An exposed isoleucine, followed directly by two aspartates, marks the site studied here on a CAP domain-containing protein from Actinomycetes. Near this stretch of strand and loop lies a helix bearing glutamine, lysine and valine. The binder is a nanobody (VHH).

Target sequence: MSAAESELVDALNERRRAMGLVEVRLRSDETQQAGTCAQKNLVNKTLSHCGHEVLFKGRSGSTPAQIMTVWFNSPLHRQALTYANSRNAGPAIAIDDDGTLVAALAIDY

Starting nanobody: QLQLVESGGGLVQAGGSMRLSCAASRNLINFVVGWHRQAPGKQRELVAKILNQYTLYADSVKGRFTISRDNTKNTVYLQMNSLKVEDTAVYYCAAFDYYLLKKYWGQGTQVTVSS

Modelled complex:
Amino acid sequence: MSAAESELVDALNERRRAMGLVEVRLRSDETQQAGTCAQKNLVNKTLSHCGHEVLFKGRSGSTPAQIMTVWFNSPLHRQALTYANSRNAGPAIAIDDDGTLVAALAIDY
Amino acid sequence: QLQLVESGGGLVQAGGSMRLSCAASRNLINFVVGWHRQAPGKQRELVAKILNQYTLYADSVKGRFTISRDNTKNTVYLQMNSLKVEDTAVYYCAAFDYYLLKKYWGQGTQVTVSS
């Protein structure tokens, strides 16, 4: 797990704490789901869901804080990230040498 | 560090087949691996890439070329079928570590397709 992937979950938990929600923990199931989905979309140059996750496609300079802001400015992504019963999440960030970045965050609900 | 060694190139007649190999000095689990080619006087172009089971092909080779990997041998292959004269080029293996943001190149192998 990269530092950027860890920062993505930290950024989510900062917002969940500010909303009075329980922090999510890293879990291997969600991390594998997010990793698989980010890799698929990176190689195929798509932005297609694979299961229950939020997705972001952008440039390699995108930061975890910026990605989280984009998700929280989208009502559907925000709803997926702020479900009160969520306990577990898994991040993934994949980058190609053409400057494409795909981020995924899988979360239980 | 990662070392990449291409092999399998040579001379082949149009309509023929050839398989290129890219042997890596360690496993490629976290790498986007690609085959690129450069014909005389042209810019290097992507032919195919693979990350785990996910593949992408240039339109010019789709349906004729197949990229694959053998994790037990740390090797990525390019199977080239229905070869055309325009496929003549030096073929390079490249691997990109997307955690370290480092790209590695092989030295290339010549493929010459004669009519």
């Amino acid at each position: 797990m990269s530092a950027a992937e860890s920062e993505l979950v930290d950024a989510l938990n900062e917002r969940r704490r500010a909303m009075g929600l329980v922090e999510v923990r890293l879990r291997s199931d969600e991390t594998q789901q997010a990793g698989t989905c980010a890799q698929k979309n990176l190689v195929n140059k798509t932005l297609s869901h694979c299961g229950h996750e939020v997705l972001f496609k952008g440039r390699s300079g995108s930061t975890p804080a910026q990605i989280m802001t984009v998700w929280f400015n989208s009502p559907l992504h925000r709803q997926a990230l702020t479900y009160a019963n969520s306990r577990n999440a898994g991040p993934a960030i994949a980058i190609d040498d053409d400057g494409t970045l795909v981020a995924a965050l899988a979360i239980d609900y | 560090q990662l070392q990449l060694v291409e092999s399998g190139g040579g001379l082949v007649q149009a309509g023929g087949s050839m398989r290129l190999s890219c042997a890596a000095s360690r496993n490629l689990i976290n790498f986007v691996v690609g085959w690129h080619r450069q014909a005389p006087g042209k810019q290097r172009e992507l032919v195919a890439k693979i990350l785990n089971q996910y593949t992408l092909y240039a339109d010019s080779v789709k349906g004729r070329f197949t990229i694959s990997r053998d994790n037990t041998k740390n090797t990525v292959y390019l199977q080239m079928n229905s070869l055309k004269v325009e496929d003549t080029a030096v073929y390079y293996c490249a691997a990109f570590d997307y955690y370290l943001l480092k790209k590695y190149w092989g030295q290339g192998t010549q493929v010459t397709v004669s009519s």

Every structure and every effect on binding described here comes from computation rather than measurement. Residues are numbered sequentially along each chain, not by an antibody scheme. All swaps are in the binder, and each mutant is built from and compared with the parent sequence, meaning the best design so far.

## Mutant 1: Tyr54Phe

In the binder's CDR2 loop, Tyr54 rests against the target helix at Gln39, Lys40 and Val43. What happens when Tyr54Phe removes its hydroxyl?

Prediction: Predicted binding is greatly improved, and the swap is carried forward. Phe54 keeps those contacts and adds target Thr36. A purely nonpolar ring probably sits better on the hydrocarbon portions of these side chains.

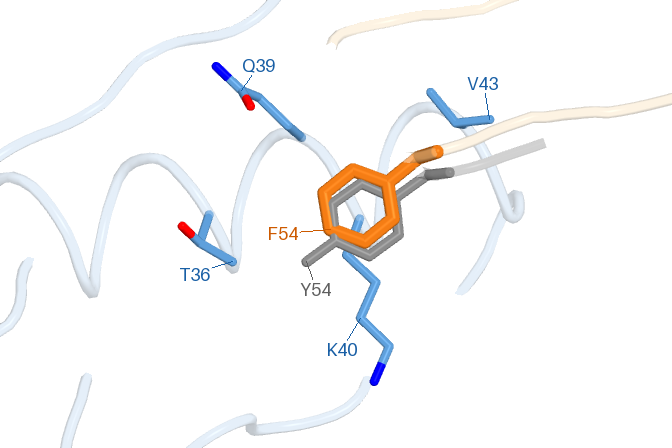
Tyr54Phe, with the old side chain in gray, the new one in orange and target Thr36, Gln39, Lys40 and Val43 in blue. Dashes in these pictures mark polar contacts in a single prediction; a bond that most other predictions lack is treated as absent in the text.

## Mutant 2: Tyr98Gln, Tyr99Arg, Lys102Glu

In CDR3, Tyr98 hydrogen-bonds to target Gln39 and lies against Ala94 and Ile95, Tyr99 meets target Ser2 and Glu5, and Lys102 has no lasting partner. How do these three swaps fare together?

Prediction: The mutant is predicted to bind more tightly and becomes the parent sequence. Gln98 nestles against target Ile95 and hydrogen-bonds to its backbone, while Arg99 and Glu102 make no stable contact. The backbone bond may explain the gain, although no swap is isolated here.

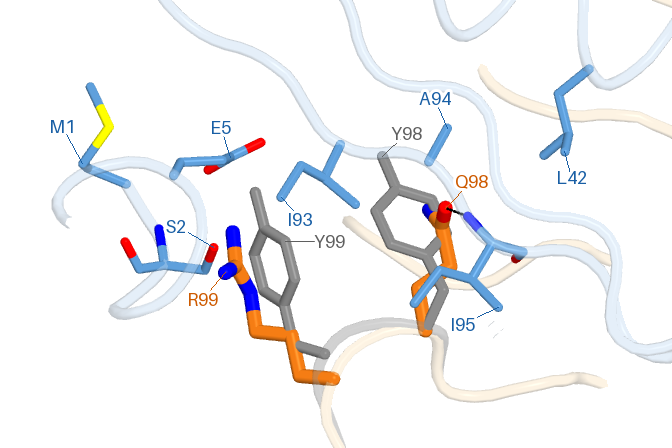
Tyr98Gln and Tyr99Arg, with target Ser2, Glu5, Ala94 and Ile95.

## Mutant 3: Phe96Tyr, Gln98Tyr, Arg99Ala

Phe96 in CDR3 covers target Ile95, Asp96 and Asp97. Binder Gln98 holds the Ile95 backbone, and Arg99 is free. What comes of two tyrosines and an alanine?

Prediction: Predicted binding is sharply reduced. The complex cannot be modelled reliably, so the new contacts are unknown and no single swap can be blamed.

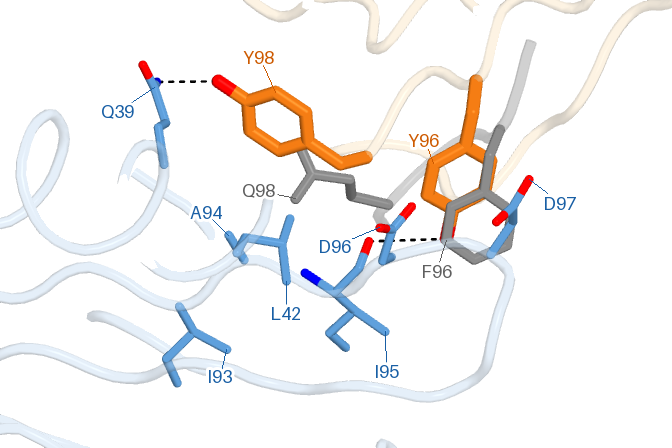
Phe96Tyr and Gln98Tyr, with target Gln39, Ile95, Asp96 and Asp97.

## Mutant 4: Leu51Gln, Leu56Val, Phe96Tyr

In CDR2, Leu51 touches target Gln39 and Val43, and Leu56 touches target Lys45. What if the first turns polar and the second shrinks, while Phe96, over target Ile95 to Asp97, gains a hydroxyl?

Prediction: The combination is computed to be highly unfavorable, and no trustworthy arrangement of the two proteins emerges. Altering three nonpolar contacts at once may cost too much packing.

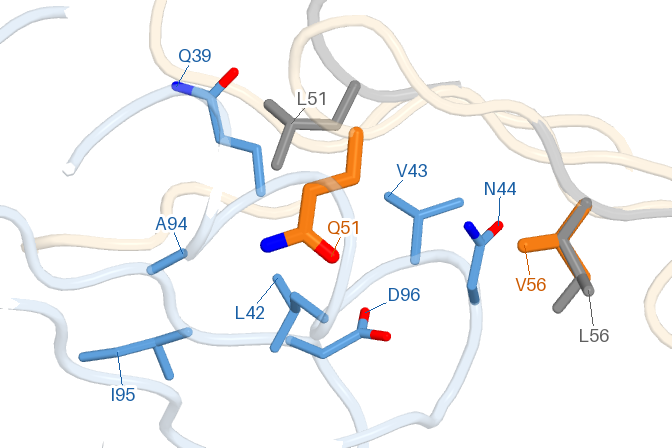
Leu51Gln and Leu56Val overlaid on the parent's pose, with target Gln39, Leu42, Val43 and Asn44.

## Mutant 5: Gln98Phe

Binder Gln98 both touches target Ile95 and bonds to its backbone. How does an aromatic ring compare?

Prediction: This mutant is predicted to bind much more weakly. Phe98 only grazes target Gln39 and Ile95, and binder Phe96 loses its own contact with Ile95. The glutamine amide seems to hold CDR3 against the strand in a way the ring cannot.

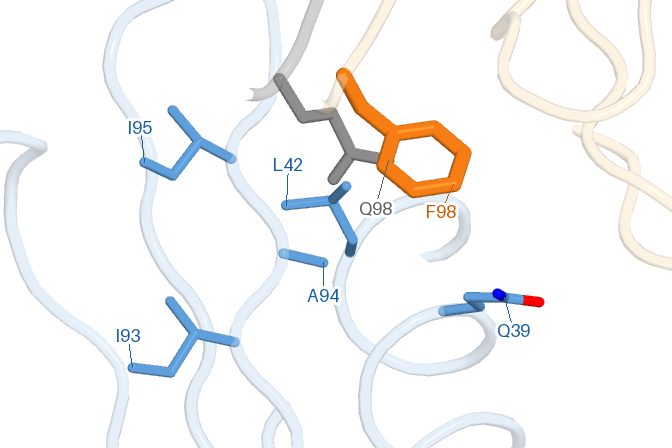
Gln98Phe, with target Gln39, Ala94 and Ile95.

## Mutant 6: Leu56Gln, Phe96Asn, Lys103Asn

Leu56 leans on target Lys45, Phe96 spans target Ile95 to Asp97, and Lys103 in CDR3 forms a salt bridge with that Asp97. What do neutral amides do in their place?

Prediction: Predicted binding is greatly reduced. With no dependable model of the complex, the loss of nonpolar surface and positive charge is only a plausible explanation.

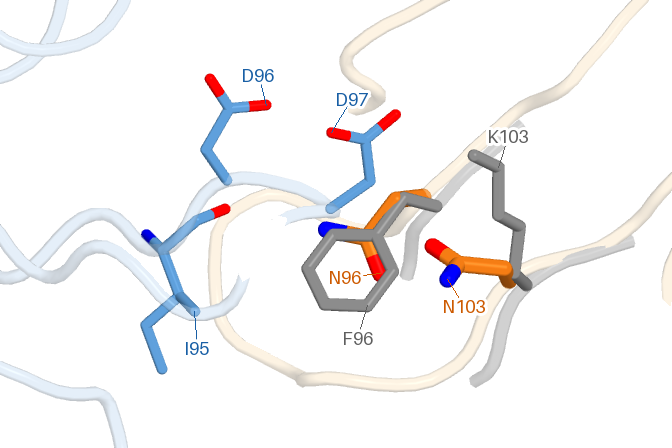
Phe96Asn and Lys103Asn, with target Ile95, Asp96 and Asp97.

## Mutant 7: Val32His

Val32 in CDR1 just brushes target Leu42, Ile95 and Asp96. What is the effect of a larger, polar histidine?

Prediction: The swap is computed to be strongly unfavorable. His32 reaches target Asp96 and hydrogen-bonds to it, so the contacts do not explain the loss. Burying a polar ring may cost more than the bond returns.

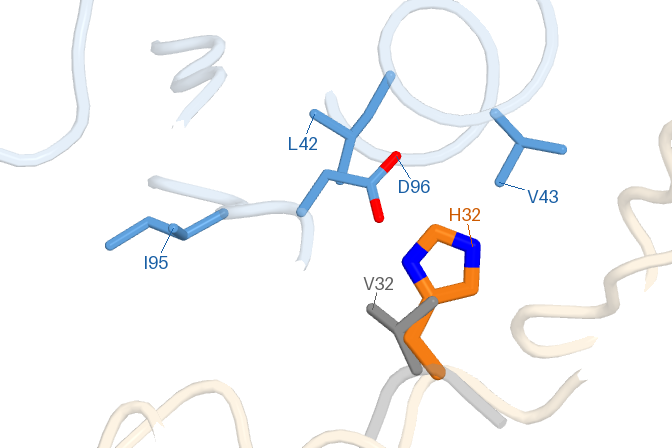
Val32His, with target Leu42, Val43, Ile95 and Asp96.

## Mutant 8: Leu101Gln

Leu101 in CDR3 sits against target Ile95. Does a polar side chain of similar size make a difference?

Prediction: Predicted binding is essentially unchanged, and the parent sequence stays. Gln101 still touches Ile95, which suggests that this contact does not require a strictly hydrophobic residue.

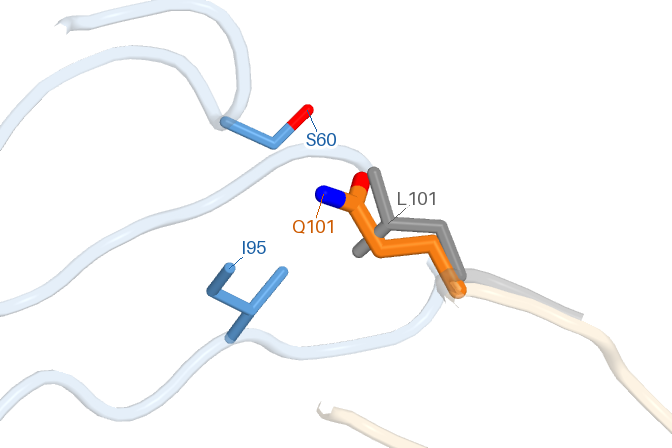
Leu101Gln, with target Ser60 and Ile95.

## Mutant 9: Thr55Tyr, Phe96Trp, Lys103Asn

Thr55 in CDR2 skims target Val43 and Asn44, Phe96 lies over target Ile95 to Asp97, and binder Lys103 pairs with Asp97. What follows from two larger side chains and one less charge?

Prediction: The mutant is expected to bind far more weakly. Tyr55 remains marginal, and Trp96 hydrogen-bonds to the target's Ile95 backbone, but binder Gln98 no longer packs against Ile95. Asn103 gives up the salt bridge. Crowding by tryptophan, the missing charge or both could be responsible.

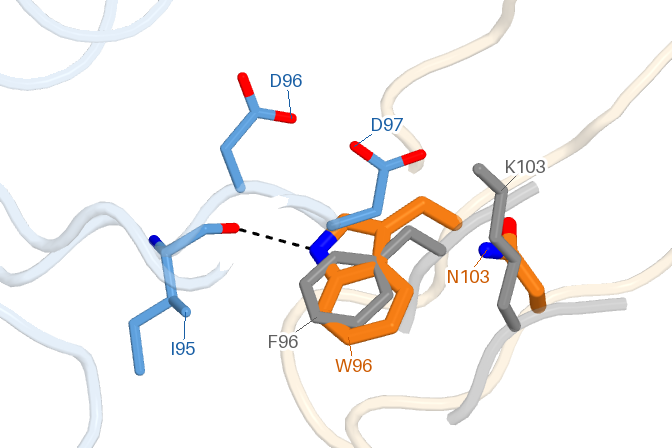
Phe96Trp and Lys103Asn, with target Ile95, Asp96 and Asp97.

## Mutant 10: Gln53Asn

Gln53 in CDR2 makes only glancing contact with target Thr36 and Gln39. What if it is shortened by one carbon?

Prediction: The swap is computed to be roughly neutral and is not kept. Asn53 has no lasting target contact, so the original touch probably contributes little.

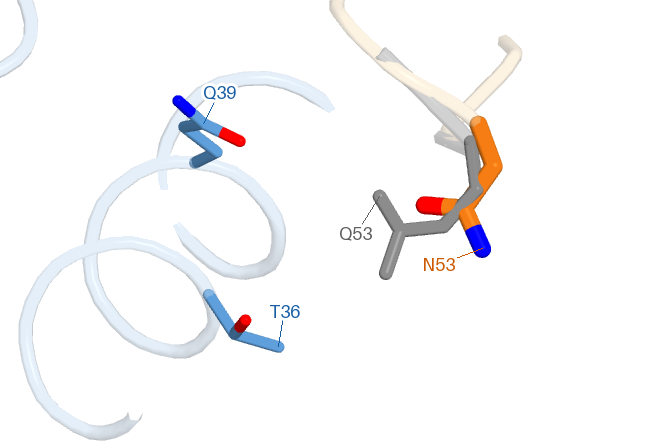
Gln53Asn, with target Thr36 and Gln39.

## Mutant 11: Val32Arg

Binder Val32 lies at the fringe of target Leu42, Ile95 and Asp96. How does a long, positively charged side chain fare there?

Prediction: Predicted binding is reduced. Arg32 forms salt bridges with target Asp96 and Asp97, and binder Lys49 gains contact with target Val43, but Gln98 loses its packing against target Ile95. The cost of accommodating a bulky charged group may outweigh the new pairings.

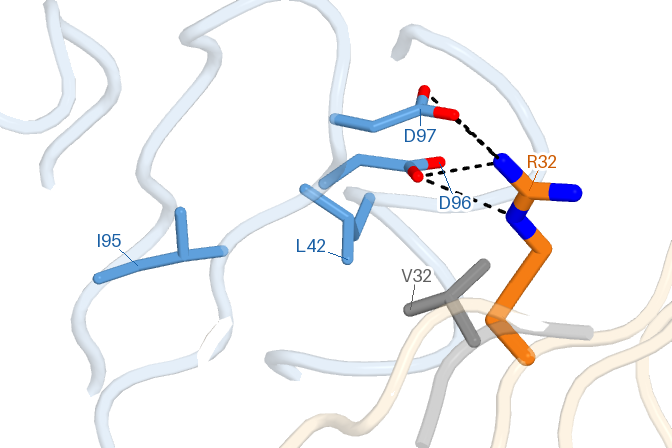
Val32Arg, with target Leu42, Ile95, Asp96 and Asp97.

## Mutant 12: Phe54Thr

The Phe54 ring spreads across target Thr36, Gln39, Lys40 and Val43. What does a small, branched threonine do here?

Prediction: Predicted binding is much reduced. Thr54 reaches only target Lys40 and Val43, and binder Leu56 loses touch with target Lys45. Threonine appears too small to cover this face of the helix.

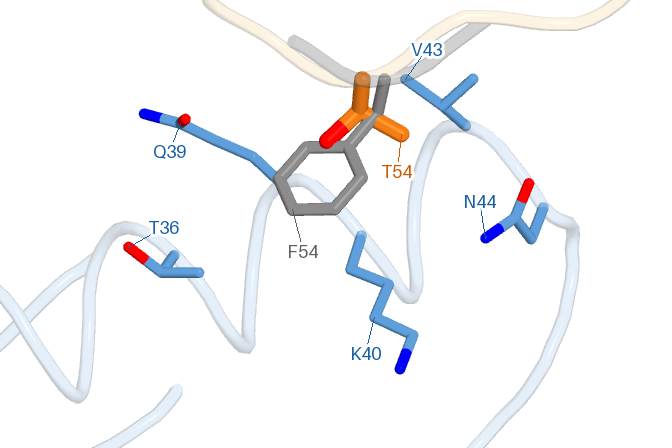
Phe54Thr, with target Thr36, Gln39, Lys40 and Val43.

## Mutant 13: Leu56Phe, Gln98Leu, Arg99Lys

Leu56 contacts target Lys45, Gln98 bonds to the target's Ile95 backbone, and Arg99 has no fixed partner. What results from a ring, a leucine and a lysine in these places?

Prediction: This combination is predicted to bind more weakly. Phe56 keeps Lys45, and both it and binder Lys49 pick up target Val43. However, Leu98 scarcely reaches target Leu42 and Ile95, and binder Phe96 loses Ile95. The resemblance to Gln98Phe points to the missing backbone bond as a likely contributor.

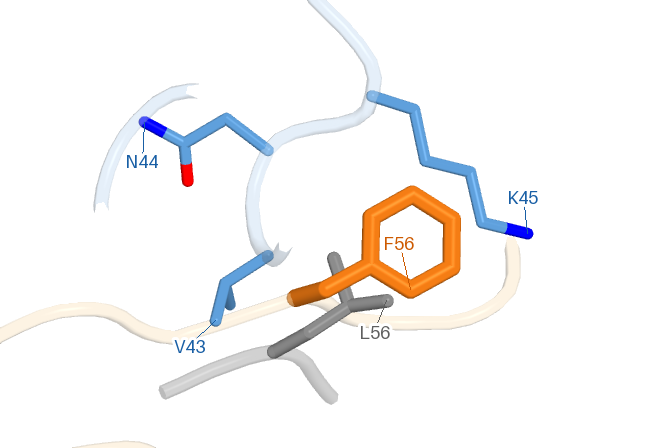
Leu56Phe, with target Val43, Asn44 and Lys45.

## Mutant 14: Phe54Leu

Phe54 presents a flat ring to target Thr36, Gln39, Lys40 and Val43. How does leucine, nonpolar but aliphatic, compare?

Prediction: The swap is computed to be very unfavorable. Leu54 retains target Gln39, Lys40 and Val43 but misses Thr36. Hydrophobicity alone seems insufficient without the ring's reach and shape.

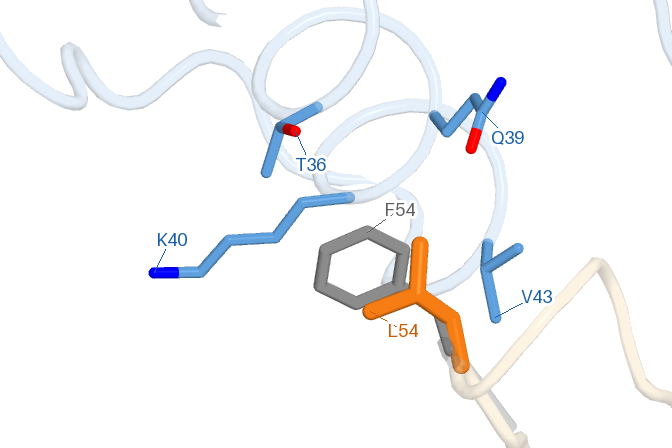
Phe54Leu, with target Thr36, Gln39, Lys40 and Val43.

## Mutant 15: Val32Ile, Gln98Tyr, Lys103Ser

Val32 lightly touches the target around Asp96, Gln98 bonds to the backbone of target Ile95, and Lys103 pairs with target Asp97. What is the net effect of replacing all three?

Prediction: Predicted binding is strongly reduced. Ile32 settles against target Asp96, and Tyr98 bonds to target Gln39 and touches Ala94. Ser103 has no lasting contact, and Phe96 loses target Ile95. The new contacts apparently cannot make up for the backbone bond and salt bridge.

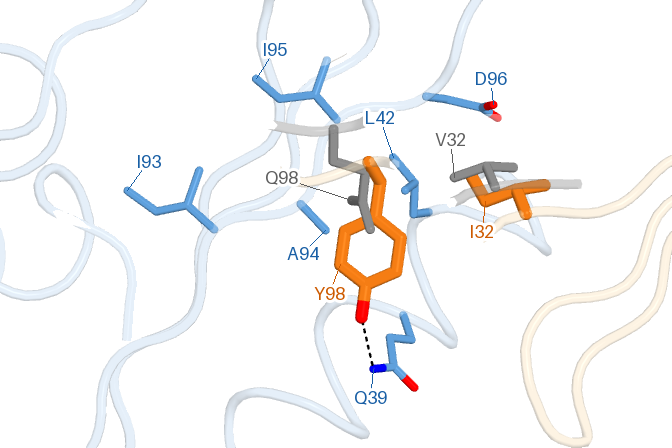
Gln98Tyr and Val32Ile, with target Gln39, Ala94, Ile95 and Asp96.

## Mutant 16: Asn52Asp, Phe54Tyr, Leu56Thr

Asn52 hydrogen-bonds to target Gln39, Phe54 covers the target helix, and Leu56 meets target Lys45. How does a more polar CDR2 perform?

Prediction: It is predicted to bind much more weakly. Asp52 loses the hydrogen bond, Thr56 shifts to target Val43, and Tyr54 touches the same residues as phenylalanine. The first mutant suggests that restoring the hydroxyl accounts for part of the loss.

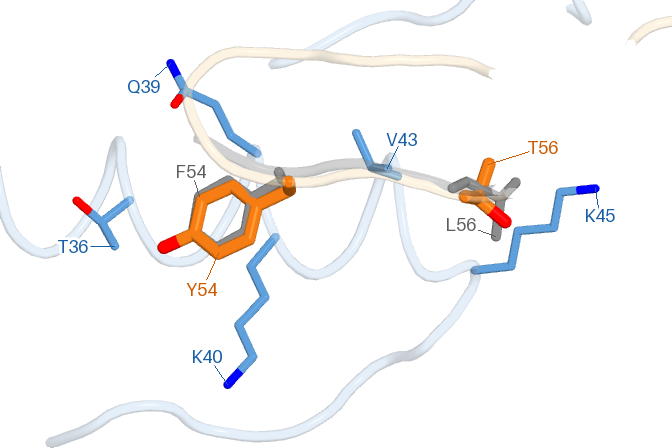
Phe54Tyr and Leu56Thr, with target Thr36, Gln39, Lys40, Val43 and Lys45.

## Mutant 17: Phe54Glu

Phe54 lies against target Lys40 as well as Thr36, Gln39 and Val43. What happens with a negative charge in its place?

Prediction: The swap is computed to be unfavorable. Glu54 keeps all but Thr36, binder Leu56 loses target Lys45, and binder Asn52 gains packing against target Gln39. Attraction to Lys40 may explain why the loss is smaller than with threonine or leucine, though no salt bridge appears.

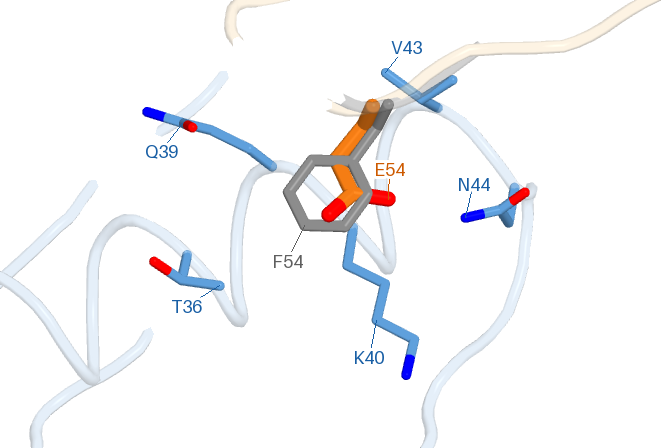
Phe54Glu, with target Thr36, Gln39, Lys40 and Val43.

## Mutant 18: Val32Leu

Binder Val32 hardly reaches target Leu42, Ile95 and Asp96. What does a slightly longer nonpolar side chain do?

Prediction: Predicted binding is about unchanged, so the parent sequence keeps valine. Leu32 gains contact with target Asp96 while Gln98 loses its packing against target Ile95, and the two effects may cancel.

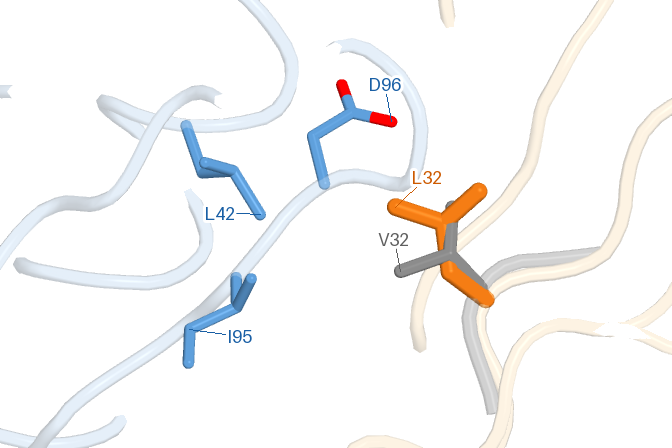
Val32Leu, with target Leu42, Ile95 and Asp96.

## What the target wants

The best design overall is mutant 2, which carries Tyr54Phe, Tyr98Gln, Tyr99Arg and Lys102Glu. It is predicted to bind far more tightly than the starting nanobody, and its interface is modelled with moderate confidence.

Final sequence: QLQLVESGGGLVQAGGSMRLSCAASRNLINFVVGWHRQAPGKQRELVAKILNQFTLYADSVKGRFTISRDNTKNTVYLQMNSLKVEDTAVYYCAAFDQRLLEKYWGQGTQVTVSS

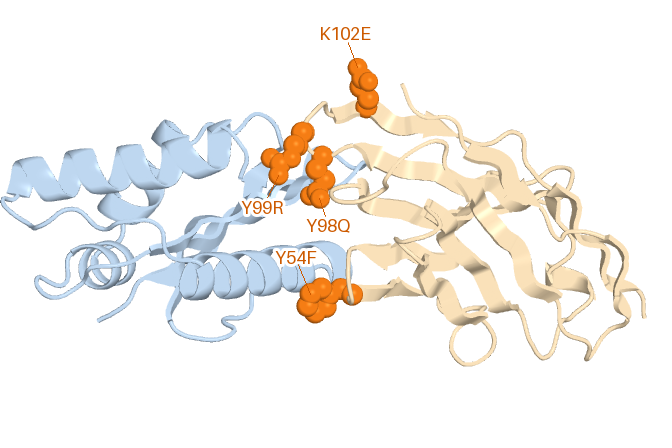
The whole final complex, with the target in pale blue, the binder in pale orange and side chains that differ from the start as orange spheres.

Against the target helix, the predictions favor phenylalanine at binder position 54, covering target Thr36, Gln39, Lys40 and Val43. Against the strand, they favor glutamine at position 98, which bonds to the backbone of target Ile95 and seems to keep binder Phe96 seated beside it.

The favored design also has nonpolar Leu51, Leu56 and Phe96, an Asn52 that bonds to target Gln39, and a Lys103 that pairs with target Asp97. These are only ever replaced in combination, so their individual weights are uncertain. Binder Lys49, never varied, forms salt bridges with target Asp96 and Asp97, although it lies near the like charge of target Lys45.

There is predicted tolerance for Gln53Asn, Leu101Gln and Val32Leu. The choices to avoid are histidine or arginine at position 32, tyrosine or a smaller side chain at 54, and aromatic or aliphatic residues at 98. On this target, the predictions favor preserving the ring on the helix and the amide on the strand over adding polar contacts from CDR1.